Q: The target is a bacterial LuxR family transcriptional regulator, with the sequence MVRNNKEIKLTDREKQVLSLLIDGYSNEEAADLLTLSRRTIEAHRSRIMLKTDMHDLPSLVKYGIKTGLTSVDSHRTHDQDDQVSA

The starting minibinder is SARARRRRESLEALEPLLEGSDELIDDPRISRRSKELFLALAVSILEDFVAHGGDPATTRRLVDRLRRLLAEARIARSERRRLRRRLERILQ

This is the structural model for those sequences.
Amino acid sequence: MVRNNKEIKLTDREKQVLSLLIDGYSNEEAADLLTLSRRTIEAHRSRIMLKTDMHDLPSLVKYGIKTGLTSVDSHRTHDQDDQVSA
Amino acid sequence: SARARRRRESLEALEPLLEGSDELIDDPRISRRSKELFLALAVSILEDFVAHGGDPATTRRLVDRLRRLLAEARIARSERRRLRRRLERILQ
């Protein structure tokens, strides 16, 4: 059974969460960035996986690239200063 | 309090999780595994809500909602049974 990816409708919040996960942010980091609880990030992630029927990061990355949902910019580069952890 | 915050966070996570889920659970093009993982997470968050003092009326409504989703989902019989038992324990 192949899902037609053209008809998948992610909410704006789900798109934000997917972009952060594709860029390698953890659930905790995404929660901090979006000012949501970790539980709410888990809920959005579960919705994304249900809607796309994809449960592994490589599949989600391909989906994000194909649909233009990848982060354009540099949030990932900020984790290079991750020596301040408190 | 931390207990009240955990309770509130659990309830707030369930709302976006369950929005429009009936249509997704009924969709035969979505795999059993996707539906099982989704339903298992929903039950887990409800268990957390109850464990942190969730009120009985809200708990009953959410259990009934999840029971309906479980009844509609085309998932493995053993997984449906396992999740139903978890929901029954919540009501005890």
């Amino acid at each position: 059974m192949v899902r037609n990816n053209k008809e998948i409708k992610l909410t704006d919040r789900e798109k934000q969460v997917l972009s952060l996960l594709i860029d390698g942010y953890s659930n905790e980091e995404a929660a901090d960035l979006l000012t949501l609880s970790r539980r709410t990030i888990e809920a959005h992630r579960s919705r994304i996986m249900l809607k796309t029927d994809m449960h592994d990061l490589p599949s989600l990355v391909k989906y994000g690239i194909k649909t233009g949902l990848t982060s354009v910019d540099s949030h990932r580069t900020h984790d290079q200063d991750d020596q301040v952890s408190a | 309090s931390a207990r009240a915050r955990r309770r509130r966070e659990s309830l707030e996570a369930l709302e976006p999780l369950l929005e429009g889920s009936d249509e997704l659970i009924d969709d035969p093009r979505i795999s059993r595994r996707s539906k099982e993982l989704f339903l298992a997470l929903a039950v887990s968050i409800l268990e957390d809500f109850v464990a942190h003092g969730g009120d009985p009326a809200t708990t009953r409504r959410l259990v009934d909602r999840l029971r309906r989703l479980l009844a509609e989902a085309r998932i493995a019989r053993s997984e449906r049974r396992r999740l139903r038992r978890r929901l029954e324990r919540i009501l005890q």

All structures and binding effects here are computed predictions, not laboratory measurements.

What does the binder mutation L37M do?

A: Leu37, in helix 3, rests against the target's His55. With methionine, predicted binding is stronger, so this mutant becomes the working design. Met37 keeps the same partner, and its flexible chain may fit the ring better.

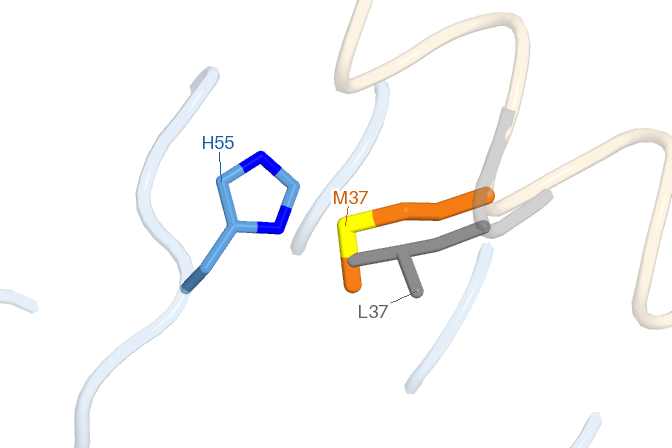
L37M beside target His55, with the old side chain in gray, the new one in orange and the target in blue. Each close-up shows one of several predicted models, with close polar atoms joined by dashes; the description keeps to bonds found in a majority of the models.

Q: What about R74P?

A: Arg74 lies in a binder loop without lasting target contact. The mutant comes out behind in the prediction and is dropped. Pro74 is no more engaged, so contacts don't explain this; proline may strain the loop.

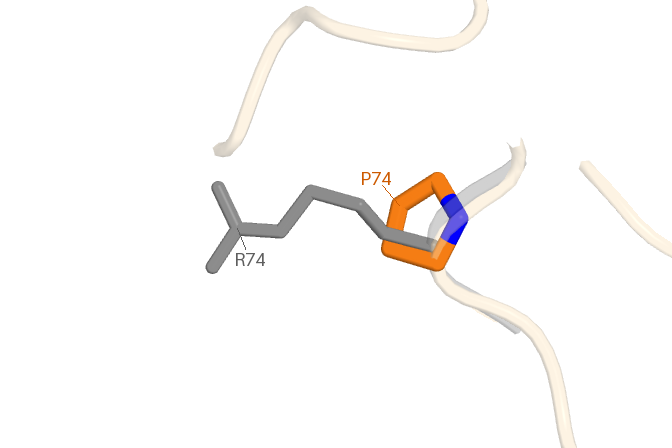
R74P, with no target residue near enough to draw.

Q: How does E9I fare?

A: Glu9, in helix 1, lies against target Ser37. Predicted affinity is much lower, so glutamate stays. The mutant cannot be placed reliably on the target, leaving the cause uncertain, though a branched hydrophobic group may suit this polar neighbor poorly.

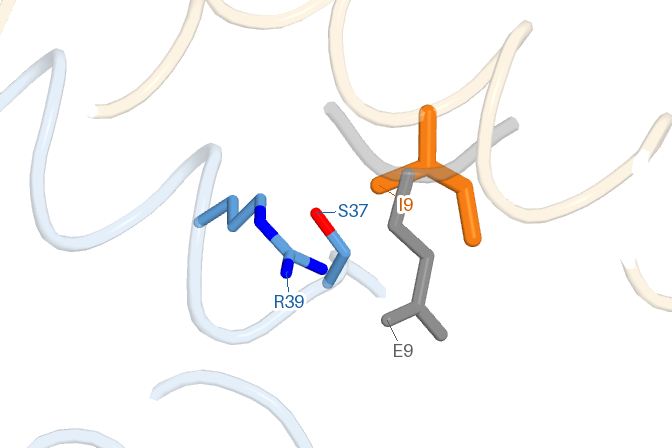
E9I with target Ser37 and Arg39.

Q: And S31R?

A: Ser31, in the loop before helix 3, hydrogen-bonds to target Asp53. Arginine is expected to reduce affinity sharply and is not adopted. No dependable bound structure emerges. Although its charge complements aspartate, arginine may be too long to replace serine's close hydrogen bond.

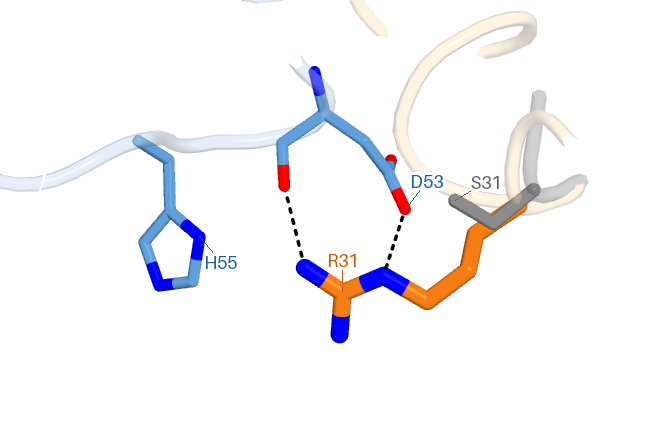
S31R with target Asp53 and His55.

Q: What happens with S21A/L66I?

A: Ser21, in helix 2, grazes target Arg47, while Leu66, in helix 4, has no consistent target partner. The pair is expected to enhance affinity and joins Met37 in the working design. Contacts at both positions are unchanged. Alanine may steady its helix, or isoleucine may improve internal packing, but neither can be credited alone.

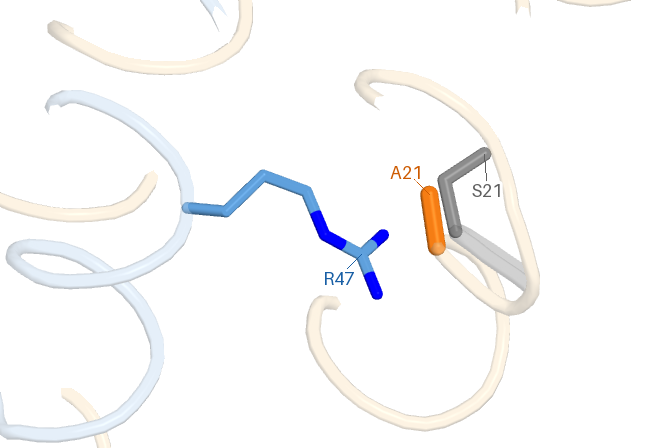
S21A near target Arg47.

Q: What does L24I/F38L do?

A: Leu24, in helix 2, sits against target Leu50 and Lys51, and Phe38, in helix 3, against target Ser46 and Leu50. Predicted binding is far weaker, and neither mutation is kept. There is no trustworthy complex to inspect. Both side chains stay hydrophobic, which suggests that shape matters around Leu50, though either change could be responsible.

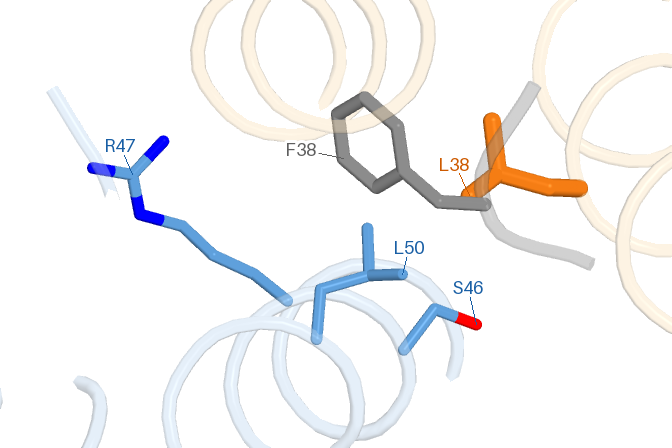
F38L with target Ser46, Arg47 and Leu50.

Q: How about I30S/M37Y?

A: The binder's loop residue Ile30 touches target Leu50, and Met37 touches target His55. This mutant comes out far behind in the prediction and is set aside. Ser30 loses its hold on the target, and Tyr37 only brushes target Glu42 and Ser46. The binder shifts, with helix 1 leaving target Ser37, Arg39 and His44 and making new contacts at Leu36 and Arg47. Losing two packing points probably outweighs those gains.

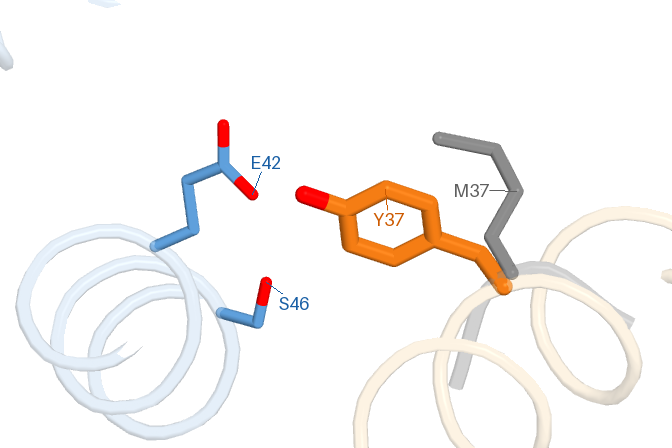
M37Y near target Glu42 and Ser46, with the old binder overlaid on the new pose.

Q: And I45F?

A: Ile45, in helix 3, leans on target Arg39. Predicted affinity is essentially unchanged, so the working design keeps isoleucine. Phe45 reaches target Ala43 as well as Arg39, while binder Pro16 loses target His44. The gain and loss may cancel.

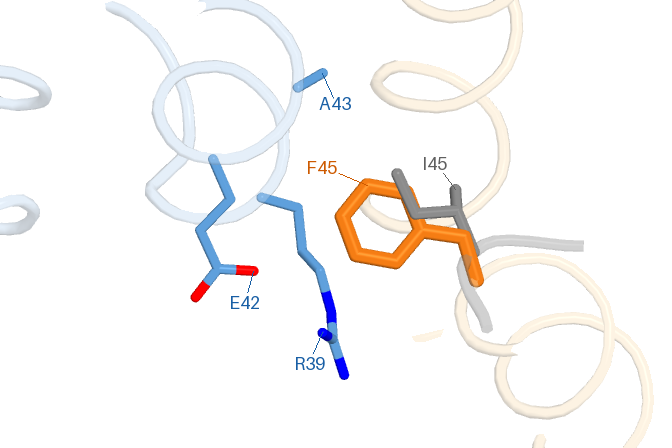
I45F with target Arg39, Glu42 and Ala43.

Q: What comes of F38D?

A: Phe38 covers target Ser46 and Leu50. The mutant is expected to be a much weaker binder and is discarded. Asp38 still touches Leu50, hydrogen-bonds to Ser46 and forms a salt bridge with target Arg47. Elsewhere, binder Ala13 gains target Thr40, and Met37 loses target His55. The new polar bonds probably cannot repay removing a large ring and putting a charge against leucine.

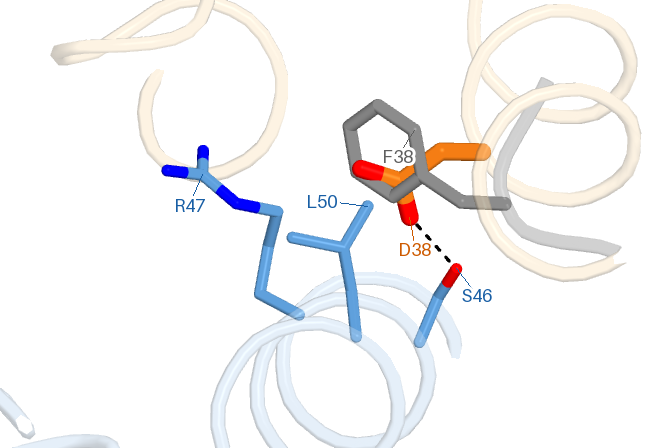
F38D with target Ser46, Arg47 and Leu50.

Q: How does D48Q compare?

A: Asp48, in helix 3, forms a salt bridge with target Arg39. Predicted affinity is far lower with glutamine, so aspartate remains. Gln48 still hydrogen-bonds to that arginine, suggesting that the negative charge is what counts.

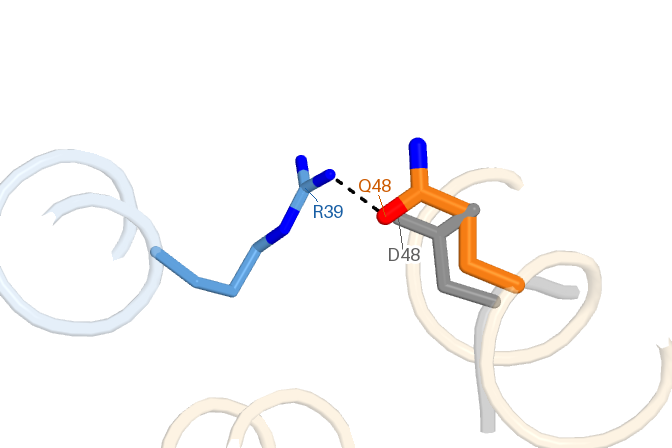
D48Q beside target Arg39.

Q: What about L17E?

A: Leu17, in helix 1, nestles against target Ala43, and its backbone hydrogen-bonds to target Arg47. Glutamate is expected to reduce affinity greatly and is left out. Glu17 keeps those contacts, lies along Arg47 and hydrogen-bonds to target Ser46. Binder Ala13 gains target Thr40, but Pro16 loses target His44 and its backbone bond to Arg47. Partly burying a charge in leucine's place is the likely cost.

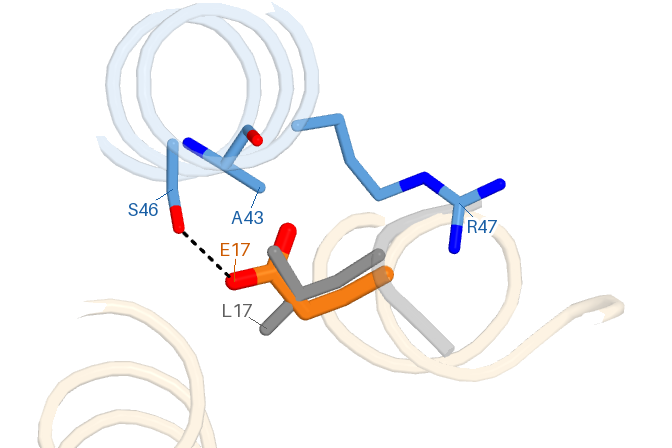
L17E with target Ala43, Ser46 and Arg47.

Q: And P16V?

A: Pro16, in helix 1, touches target His44 and bonds through its backbone to target Arg47. The mutant comes out ahead in the prediction and becomes the working design. Val16 preserves both interactions and adds target Ala43. That extra nonpolar packing may explain the gain, as may removing a proline from a helix.

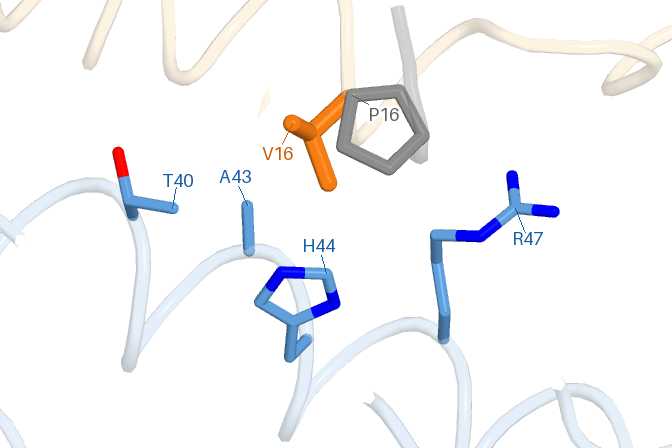
P16V with target Thr40, Ala43, His44 and Arg47.

Q: What does K35Y do?

A: Lys35, in helix 3, makes only glancing contact with target Leu50. Predicted binding is much weaker, so lysine is retained. Tyr35 engages Leu50 no better, and backbone hydrogen bonds disappear from binder Leu17 and Glu19 to target Arg47, and from binder Ser31 to target Asp53. New contacts, including a salt bridge between Glu19 and Arg47, apparently fail to compensate. The ring may disturb how the binder settles.

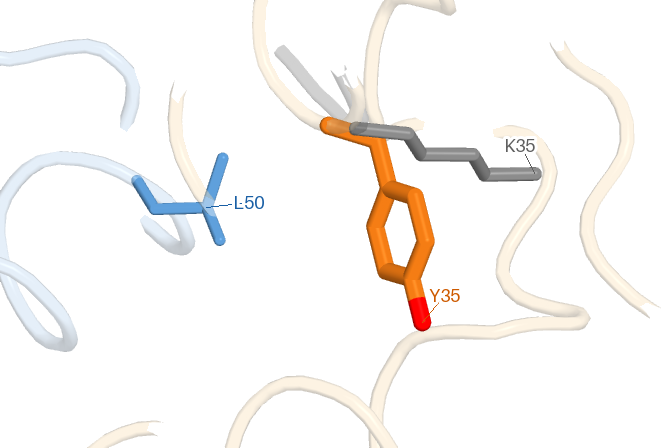
K35Y near target Leu50, with the old binder overlaid on the new pose.

Q: How does A13Q/D48A fare?

A: Both residues meet target Arg39, Ala13 by packing from helix 1 and Asp48 through its salt bridge. The pair falls far behind in the prediction and is dropped. Gln13 still touches Arg39, but Ala48 and Ile45 do not, and binder Arg6 brings a like charge near it. Phe38 also loses target Ser46. The missing salt bridge is a plausible cause, given D48Q, although Gln13 may contribute.

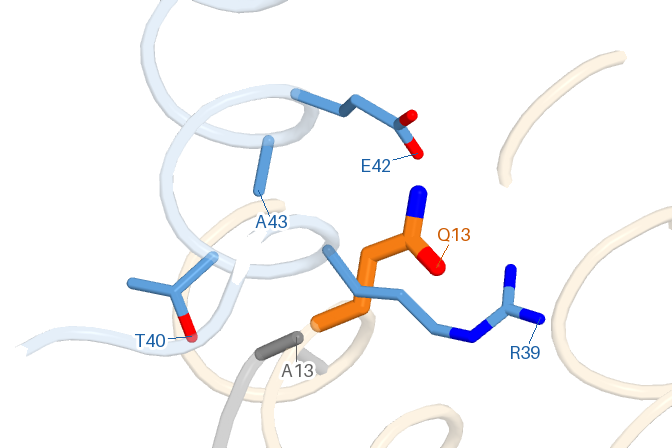
A13Q with target Arg39, Thr40, Glu42 and Ala43.

Q: What happens with E12H/L24F?

A: Glu12, in helix 1, skims target Thr40, and Leu24 rests on target Leu50 and Lys51. Predicted affinity is much lower, and neither mutation carries forward. His12 and Phe24 keep the same partners, so the contacts offer no explanation. The ring could fit poorly, or the lost charge could matter.

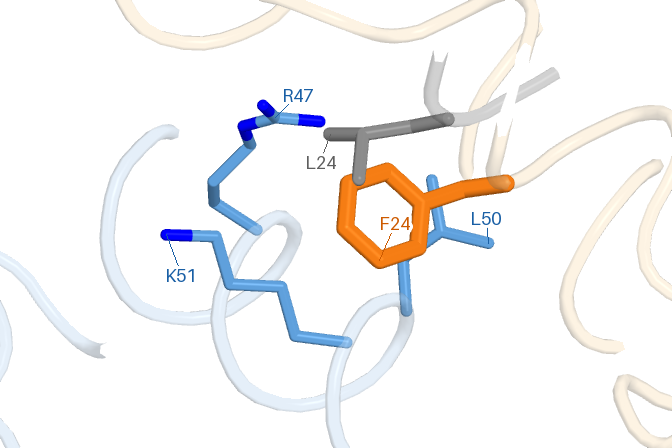
L24F with target Arg47, Leu50 and Lys51.

Q: What does F38D do with Val16 now in place?

A: Phe38 still lies over target Ser46 and Leu50. Predicted binding is again far weaker, so phenylalanine stays. Asp38 hydrogen-bonds to Ser46 and touches Leu50, this time without a salt bridge. Binder Arg29 reaches target Lys6 and Ile8, and binder Ile30 also meets Ile8, while Ser31 loses its backbone bond to target Asp53. Both results suggest that this site prefers a hydrophobic group.

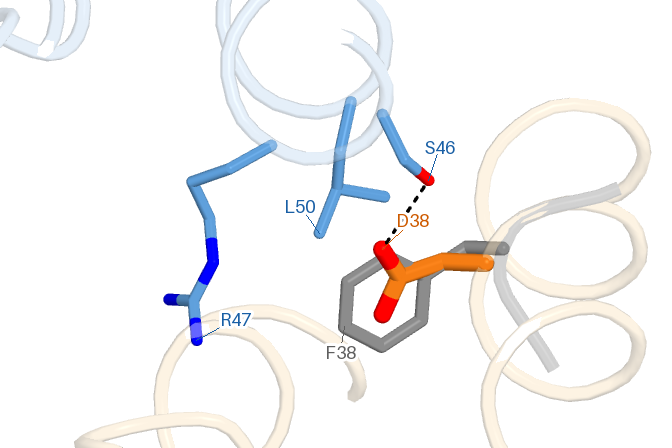
F38D in the Val16 design, with target Ser46, Arg47 and Leu50.

Q: And I45E?

A: Ile45 lies alongside target Arg39. The mutant is expected to be a weaker binder and is not kept. Glu45 forms a salt bridge with Arg39 but sits near target Glu42. Binder Arg6 also approaches Arg39, and Ile30 picks up target Ile8. Repulsion between like charges, together with lost nonpolar packing at position 45, may outweigh the new bridge.

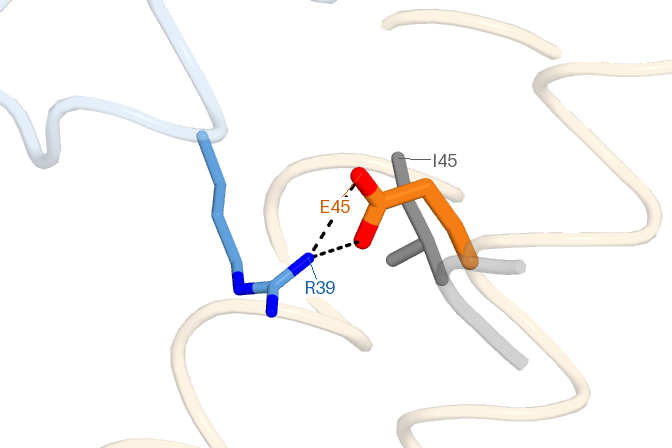
I45E beside target Arg39.

Q: Which design is best overall?

A: The one carrying P16V/S21A/L37M/L66I. Its predicted binding is far stronger than the starting design's, and its interface is modelled with confidence.

Its sequence is SARARRRRESLEALEVLLEGADELIDDPRISRRSKEMFLALAVSILEDFVAHGGDPATTRRLVDRIRRLLAEARIARSERRRLRRRLERILQ

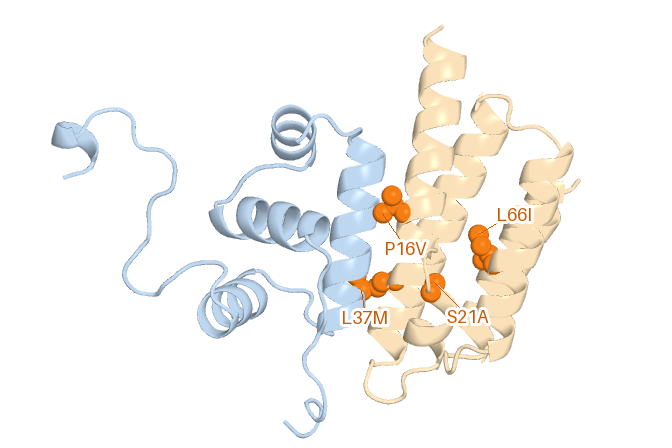
The final complex, with the target in pale blue, the binder in pale orange and side chains that differ from the start as orange spheres.

Q: What does this target want from a binder?

A: The predictions favor well-fitted hydrophobic side chains along the target's helix: binder Val16 and Leu17 at Ala43, and binder Leu24, Ile30 and Phe38 around Leu50. Methionine is preferred to leucine at binder position 37, against target His55, while position 45 accepts isoleucine or phenylalanine. Ala21 and Ile66 are favored as a pair despite little target contact.

Polar contacts frame this packing. The predictions favor a negative charge at binder position 48 for target Arg39, and the small Ser31 for target Asp53. The best design also retains hydrogen bonds from Ser34 to target Asp53 and His55, and from the backbones of Val16, Leu17 and Glu19 to target Arg47.

The predictions argue against acidic residues at binder positions 17, 38 and 45, even when they add polar bonds, and against neutralizing Asp48. They also disfavor isoleucine at 9, arginine at 31, tyrosine at 35 and proline at 74.